# Single-residue variants of a nanobody against an ASCH domain-containing protein

The starting design is a 125-residue nanobody (VHH) that sits mainly on loops of its target, an ASCH domain-containing protein, using all three CDRs and part of the framework.

Target sequence: MKALTVQQPWAWAIFHGKRVENRTQLWSYRGPLAIHAGARWSDRGEDSFLVRSAFREHNRWWDGRTTLPRDPFEMGAIIGVVDLVDVHPDGKRCCPPWGESGYVEHGGRERRRITHLVLENPRALAEPIPCKGALGLWNVPTDIVETINAAVIP

Starting design: EVQLVESGGGVVQPGGSLRLSCAASGFTFSSYRMYWYRQAAGIERELIAYISSTGRTFYVDSVKGRFTISRDNSENTMYLQMNSLRAEDTGLYYCARNREKVLPAMIPSEGDFHWGQGTLVTVSS

Predicted starting complex, target first:
């Protein structure tokens, strides 16, 4: 099973309506994808209207007037599994609202087109599995795969 | 079968304290996230706090700093220490566990949990 490390709150959003993840790689892998919530917080994600709107909908105790509360978001853990069904470069805003458009600049020298990872069938774990992440697509350790499968396969 | 039994509710004056307990049986308590909900008359149950299997806690804003959730896995028991109680804290307090190891894709409903019977907390002068 492959995993992808995603910063919070974007990782949470994947299980609450975010069906497209934005990257710059054109990976060929398709199938089960573990979503690992990284150790770093995304300020851009915190300010996202889409994320804030989804969070308020699922957390009616929050009035939406403060900064996004960080305590509900798991960090440094696998939080669930999705199916990676397609990977394509952005084609003139082809995947609204979560698919972003344009280019990302790497190291100030190179521009790379945004790619859309199309995600389906989100299965959030009731108990996240603490583990370290890695860059790119990485292999989930076998014992963790067994734990995931015990939770998501009846 | 999953059983959750709350205790420790009662009548207390504003500013007072209570400690609630939730005795759990019929499952591996240490492997589950546990929740406290409350229900005032005429409204839906509302989340107030949870504690993960590893002890990570969460509190809604209205109780943060006044309530403390804890667990003792050796006794299969969860606790809620309630301090500086207010009239608006009056209600029926439930402990809960998710039915499944996978969360529902939709907003959770009462049918997505195993519930206890509740313990009544009344804060009045």

Residues are numbered sequentially along each chain, not by an antibody convention. Binder R33 and R56 face the acidic target residues E74 and E127, while binder F58 and V60 rest against target W61. CDR3 runs along target R123 to A126 and also reaches the helical residues E57, H58, A151 and V152. All structures and the direction of every binding change are computational predictions, unconfirmed by measurement. Each mutant is made from and compared with the baseline, the best design up to that point.

1. K101→G, in CDR3, is predicted to impair binding. K101 forms a main-chain hydrogen bond with target A126 and lies against target A151, whereas the mutant cannot be placed reliably. Glycine removes the side chain and may also loosen the backbone that makes this bond.

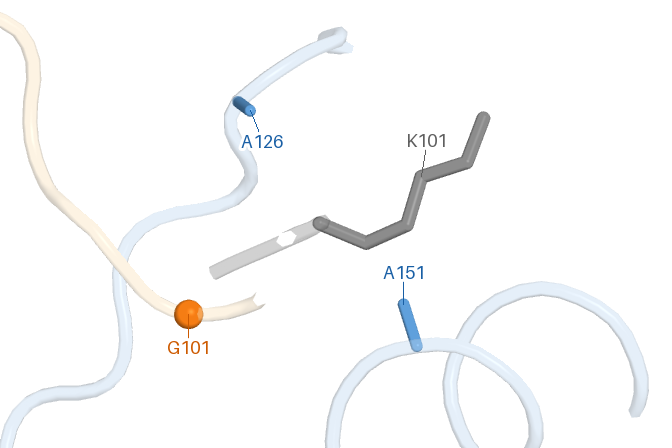
K101→G laid onto the earlier pose, with the old side chain in gray, the new residue in orange and target A126 and A151 in blue. Throughout, dashed lines are the polar contacts of just the one model drawn; a bond that most other predictions lack is treated as absent in the text.

2. With I107→Y, also in CDR3, predicted binding is reduced. I107 nestles against target E57 and H58, and no dependable pose emerges with tyrosine. The larger, more polar ring may fit poorly beside this helix.

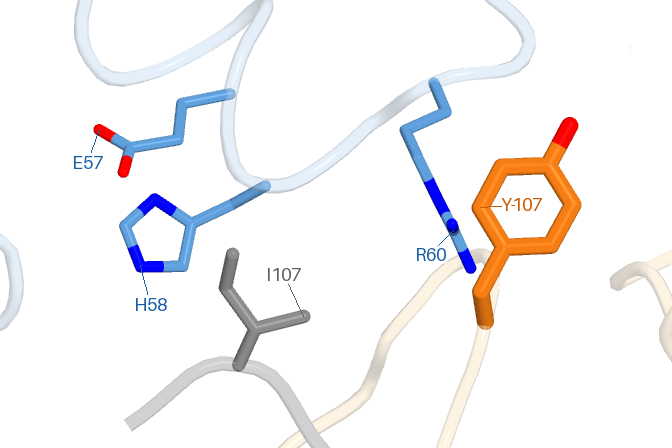
I107→Y laid onto the earlier pose, with target E57, H58 and R60.

3. The CDR3 change L103→P is predicted to be deleterious. L103 contacts target A124 and A126 and pairs its backbone with that of A124. The mutant's placement is uncertain. Proline lacks an amide hydrogen and restricts the chain, either of which could disrupt that pairing.

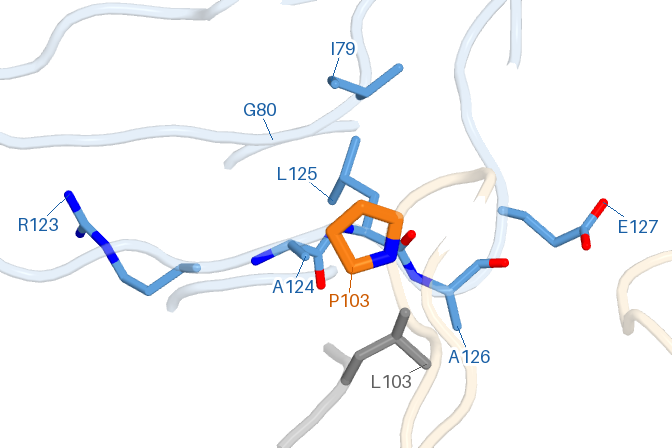
L103→P laid onto the earlier pose, with target I79, G80 and R123 to E127.

4. K101→F is expected to hurt binding. The lysine's contacts with target A126 and A151 give way to a poorly defined complex. Since neither glycine nor a bulky ring substitutes for it, the position may favor a long, flexible side chain, a positive charge, or both.

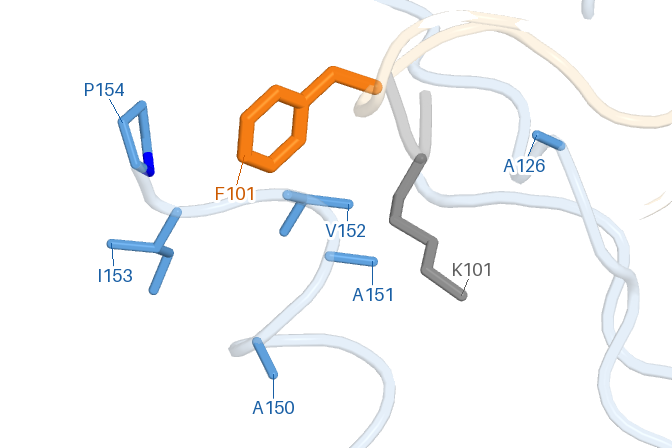
K101→F laid onto the earlier pose, with target A126 and A150 to P154.

5. R33→E, in CDR1, is inferior by the score. R33 forms salt bridges with target E74 and E127, plus a backbone hydrogen bond to E127, while the mutant finds no convincing pose. Reversing the charge probably turns attraction to both carboxylates into repulsion.

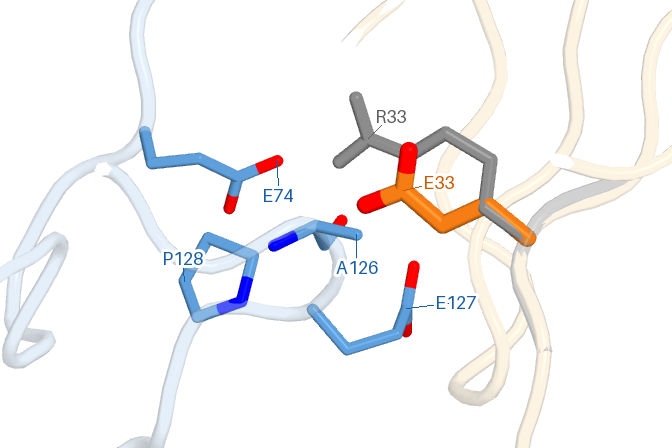
R33→E laid onto the earlier pose, with target E74, A126, E127 and P128.

6. L103→I leaves predicted binding essentially unchanged and is not kept. Isoleucine preserves the backbone bond to target A124 and the contact with A126, but no longer packs against A124. Elsewhere, binder A105 gains contact with target P122, and binder R56 loses its packing against target E74. Alongside the proline result, this suggests that backbone pairing matters more than the exact aliphatic shape.

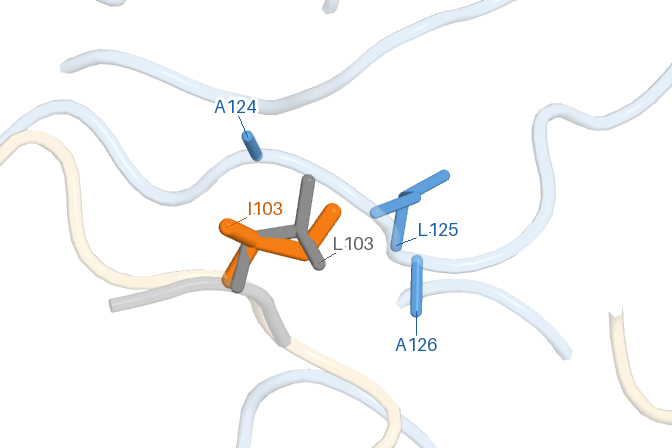
L103→I with target A124, L125 and A126.

7. In CDR2, R56→G is predicted to impair binding. R56 lies along target E74, forms a salt bridge with it and hydrogen bonds to the backbone of target D71 and F73. Glycine can supply none of these side-chain interactions, which may be why the mutant has no reliable pose.

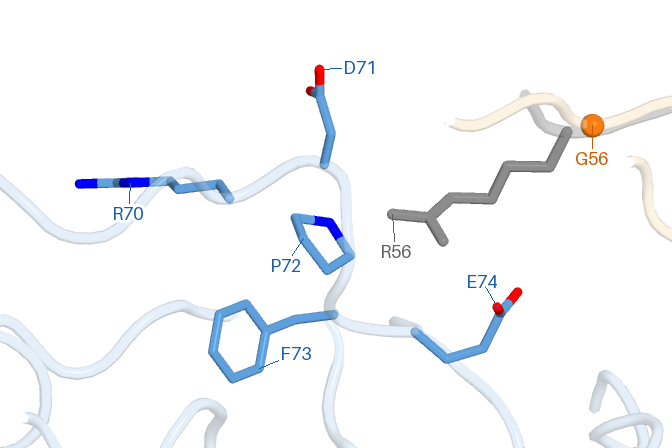
R56→G with target R70 to E74.

8. Predicted binding is reduced by S31→I, in CDR1. S31 only grazes target E127, yet the mutant cannot be positioned with confidence. So slight a contact does not explain the result.

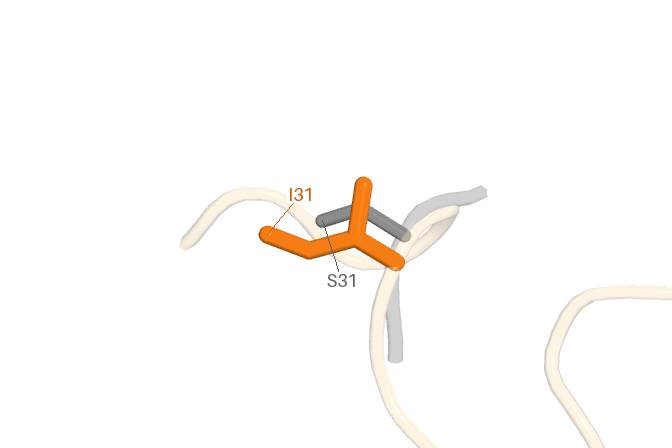
S31→I, with no target residue close enough to be drawn.

9. The CDR2 change F58→T is expected to hurt binding. F58 packs against target W61, D71 and P72, and with threonine the complex is uncertain. A short, polar side chain probably cannot cover the tryptophan and proline rings as a phenyl group does. The starting design remains the baseline.

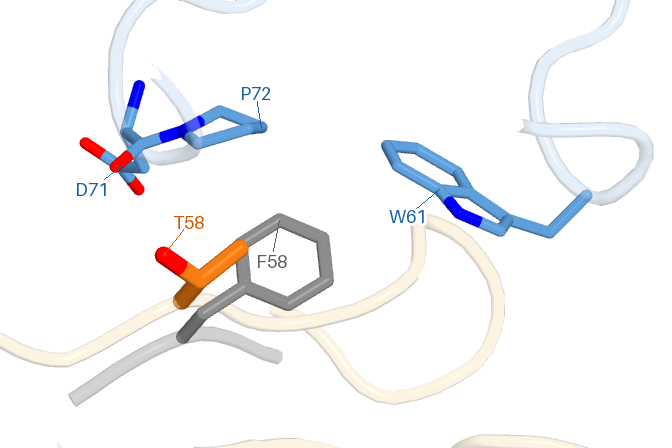
F58→T with target W61, D71 and P72.

10. N98→A, in CDR3, is predicted to improve binding. N98 presses against target A126, whereas alanine hardly reaches it, and binder L103 also loses its packing against target A124. These contacts do not account for the gain, though removing a polar amide from beside a nonpolar residue may contribute. A98 enters the baseline.

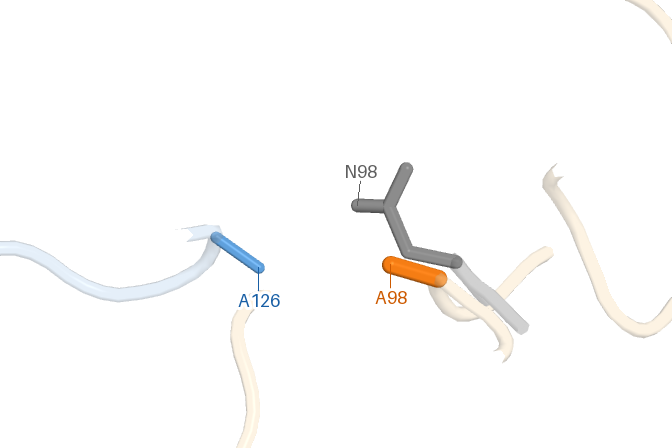
N98→A with target A126.

11. M106→G, further along CDR3, is superior by the score. Both residues make only marginal contact with target H58, but binder L103 regains its packing against target A124. Losing bulk or gaining backbone freedom may let the loop settle more closely. G106 is carried forward with A98.

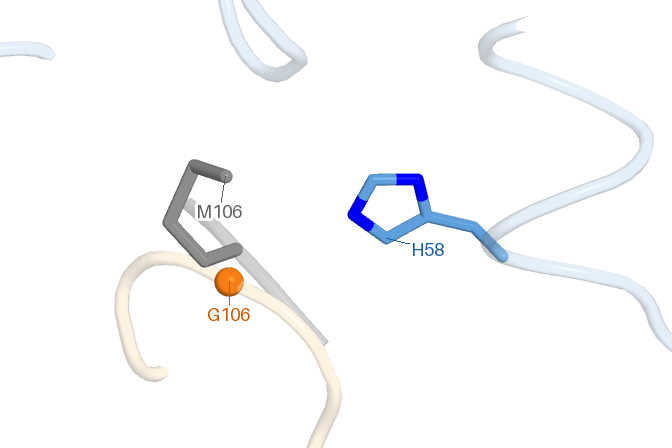
M106→G with target H58.

12. The neighboring change A105→P is predicted to be strongly deleterious. A105 has no consistent target contact, while P105 lies against target W12, F55, P72 and F73 and makes a backbone hydrogen bond to N59. These new partners suggest that proline reshapes or repositions the loop, so the added contacts may reflect a less favorable arrangement. The baseline keeps A105.

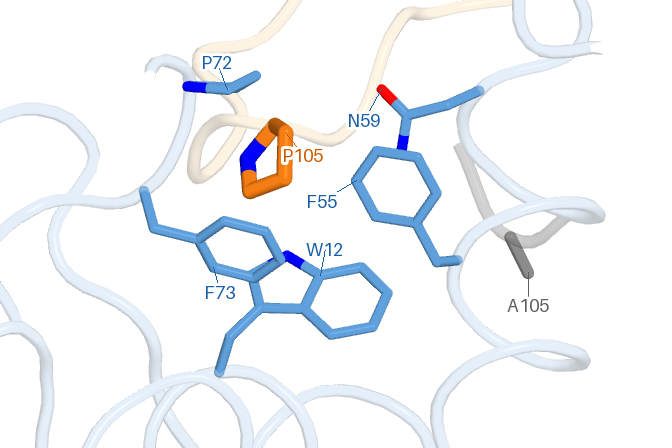
A105→P, with the old binder laid onto the new pose and target W12, F55, N59, P72 and F73 drawn.

13. With Y50→F, in CDR2, predicted binding is improved. Y50 hydrogen bonds to the backbone of target P72, which phenylalanine merely brushes. The lost bond does not explain the gain, but a hydroxyl at an interface can cost more in shed water than its bond repays. F50 joins A98 and G106 in the baseline.

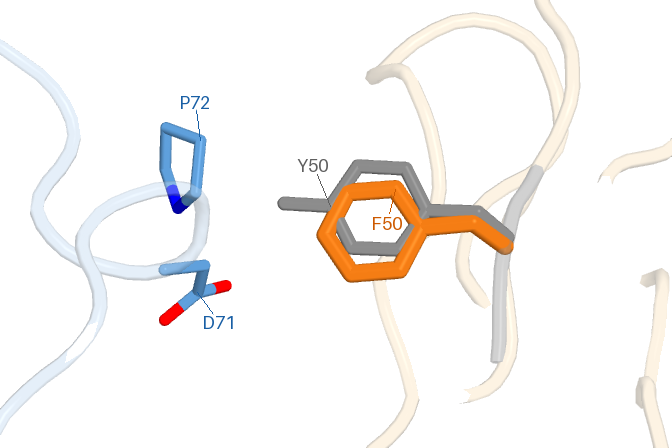
Y50→F with target D71 and P72.

14. F58→L is predicted to impair binding severely. Leucine retains the contact with target P72 but loses those with W61 and D71. Hydrophobicity alone appears insufficient here, and the reach and flat face of the ring probably matter. The change is not kept.

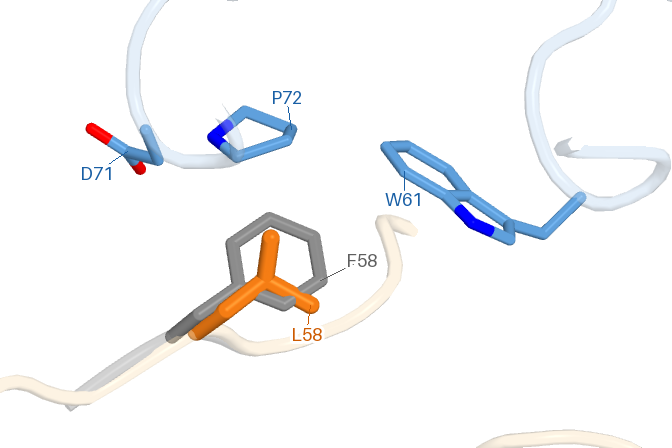
F58→L with target W61, D71 and P72.

15. F58→H is far inferior by the score. The histidine still meets target D71 and P72 but not W61, and binder S53 loses its backbone hydrogen bond to target E127. Leucine and histidine both give up W61, which points to that contact as an important contribution of phenylalanine. The baseline keeps F58.

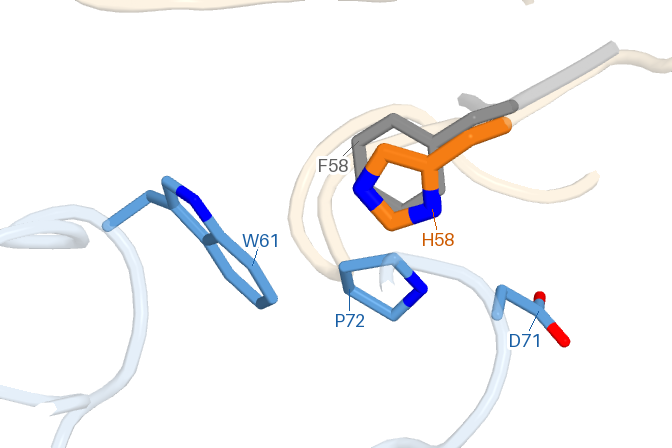
F58→H with target W61, D71 and P72.

16. E100→F, in CDR3, is predicted to be about neutral. Glutamate and phenylalanine alike only skim target A126, which may explain why so large a shift in charge and shape has little effect. The baseline stays as it is.

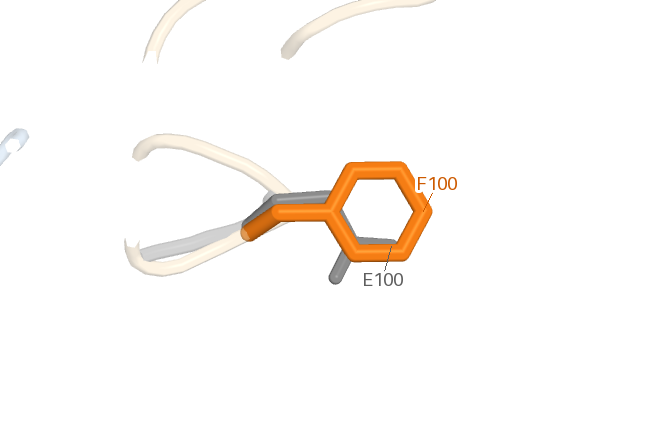
E100→F, with no target residue close enough to be drawn.

17. Predicted binding is roughly unchanged by S52→T, in CDR2. Serine lightly touches target E127, and threonine adds an equally faint contact with E74. The extra methyl group seems to be accommodated without adding useful packing, and the change is not carried forward.

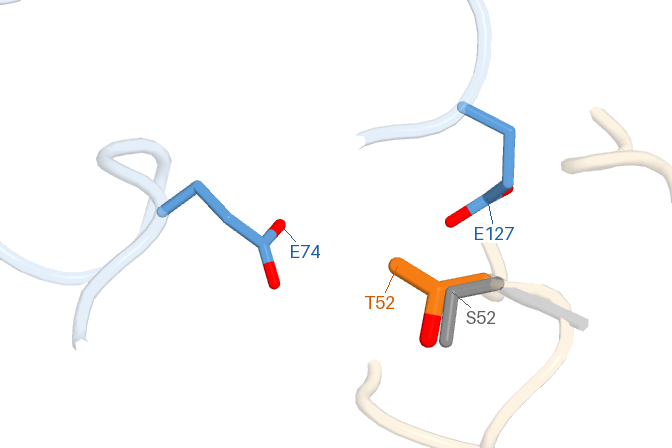
S52→T with target E74 and E127.

The best design overall combines Y50→F, N98→A and M106→G. It has a confidently modelled interface and is predicted to bind far better than the starting design.

Final design: EVQLVESGGGVVQPGGSLRLSCAASGFTFSSYRMYWYRQAAGIERELIAFISSTGRTFYVDSVKGRFTISRDNSENTMYLQMNSLRAEDTGLYYCARAREKVLPAGIPSEGDFHWGQGTLVTVSS

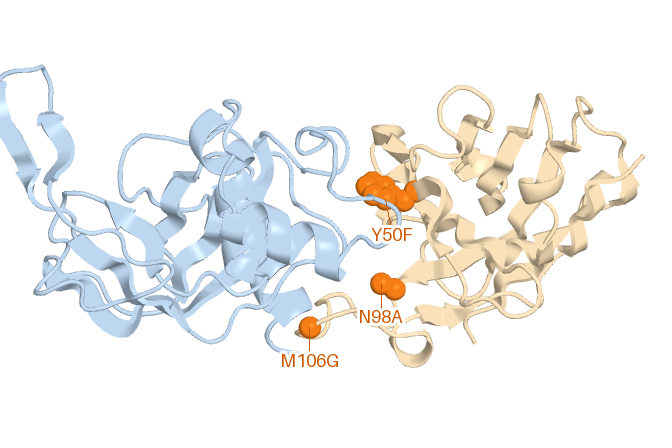
The final complex, with the target in pale blue, the binder in pale orange and the side chains that differ from the start as orange spheres.

The predictions favor a binder that engages the target's acidic patch, its W61 and P72 surface and its A124 to A126 backbone together. Target E74 and E127 call for positive charge, supplied by binder R33 and R56, with binder S53 adding a hydrogen bond. Target W61, D71 and P72 are best covered by phenylalanine at binder position 58. Framework residues V60, D61 and K64 add contacts there, although these positions are untested. In CDR3, main-chain bonds from positions 101 and 103 hold target A126 and A124, with lysine preferred at 101 and either leucine or isoleucine at 103. Binder I107 suits target E57 and H58 better than tyrosine does.

Around these anchors, the predictions favor trimmed side chains that make little direct contact: phenylalanine in place of tyrosine at 50, alanine at 98 and glycine at 106. Binder positions 52 and 100 tolerate the changes tried. The predictions disfavor reversing the charge at 33, removing the side chain at 56, replacing F58 with a smaller or more polar residue, and placing glycine at 101, aromatic rings at 101 or 107, isoleucine at 31, or proline at 103 or 105.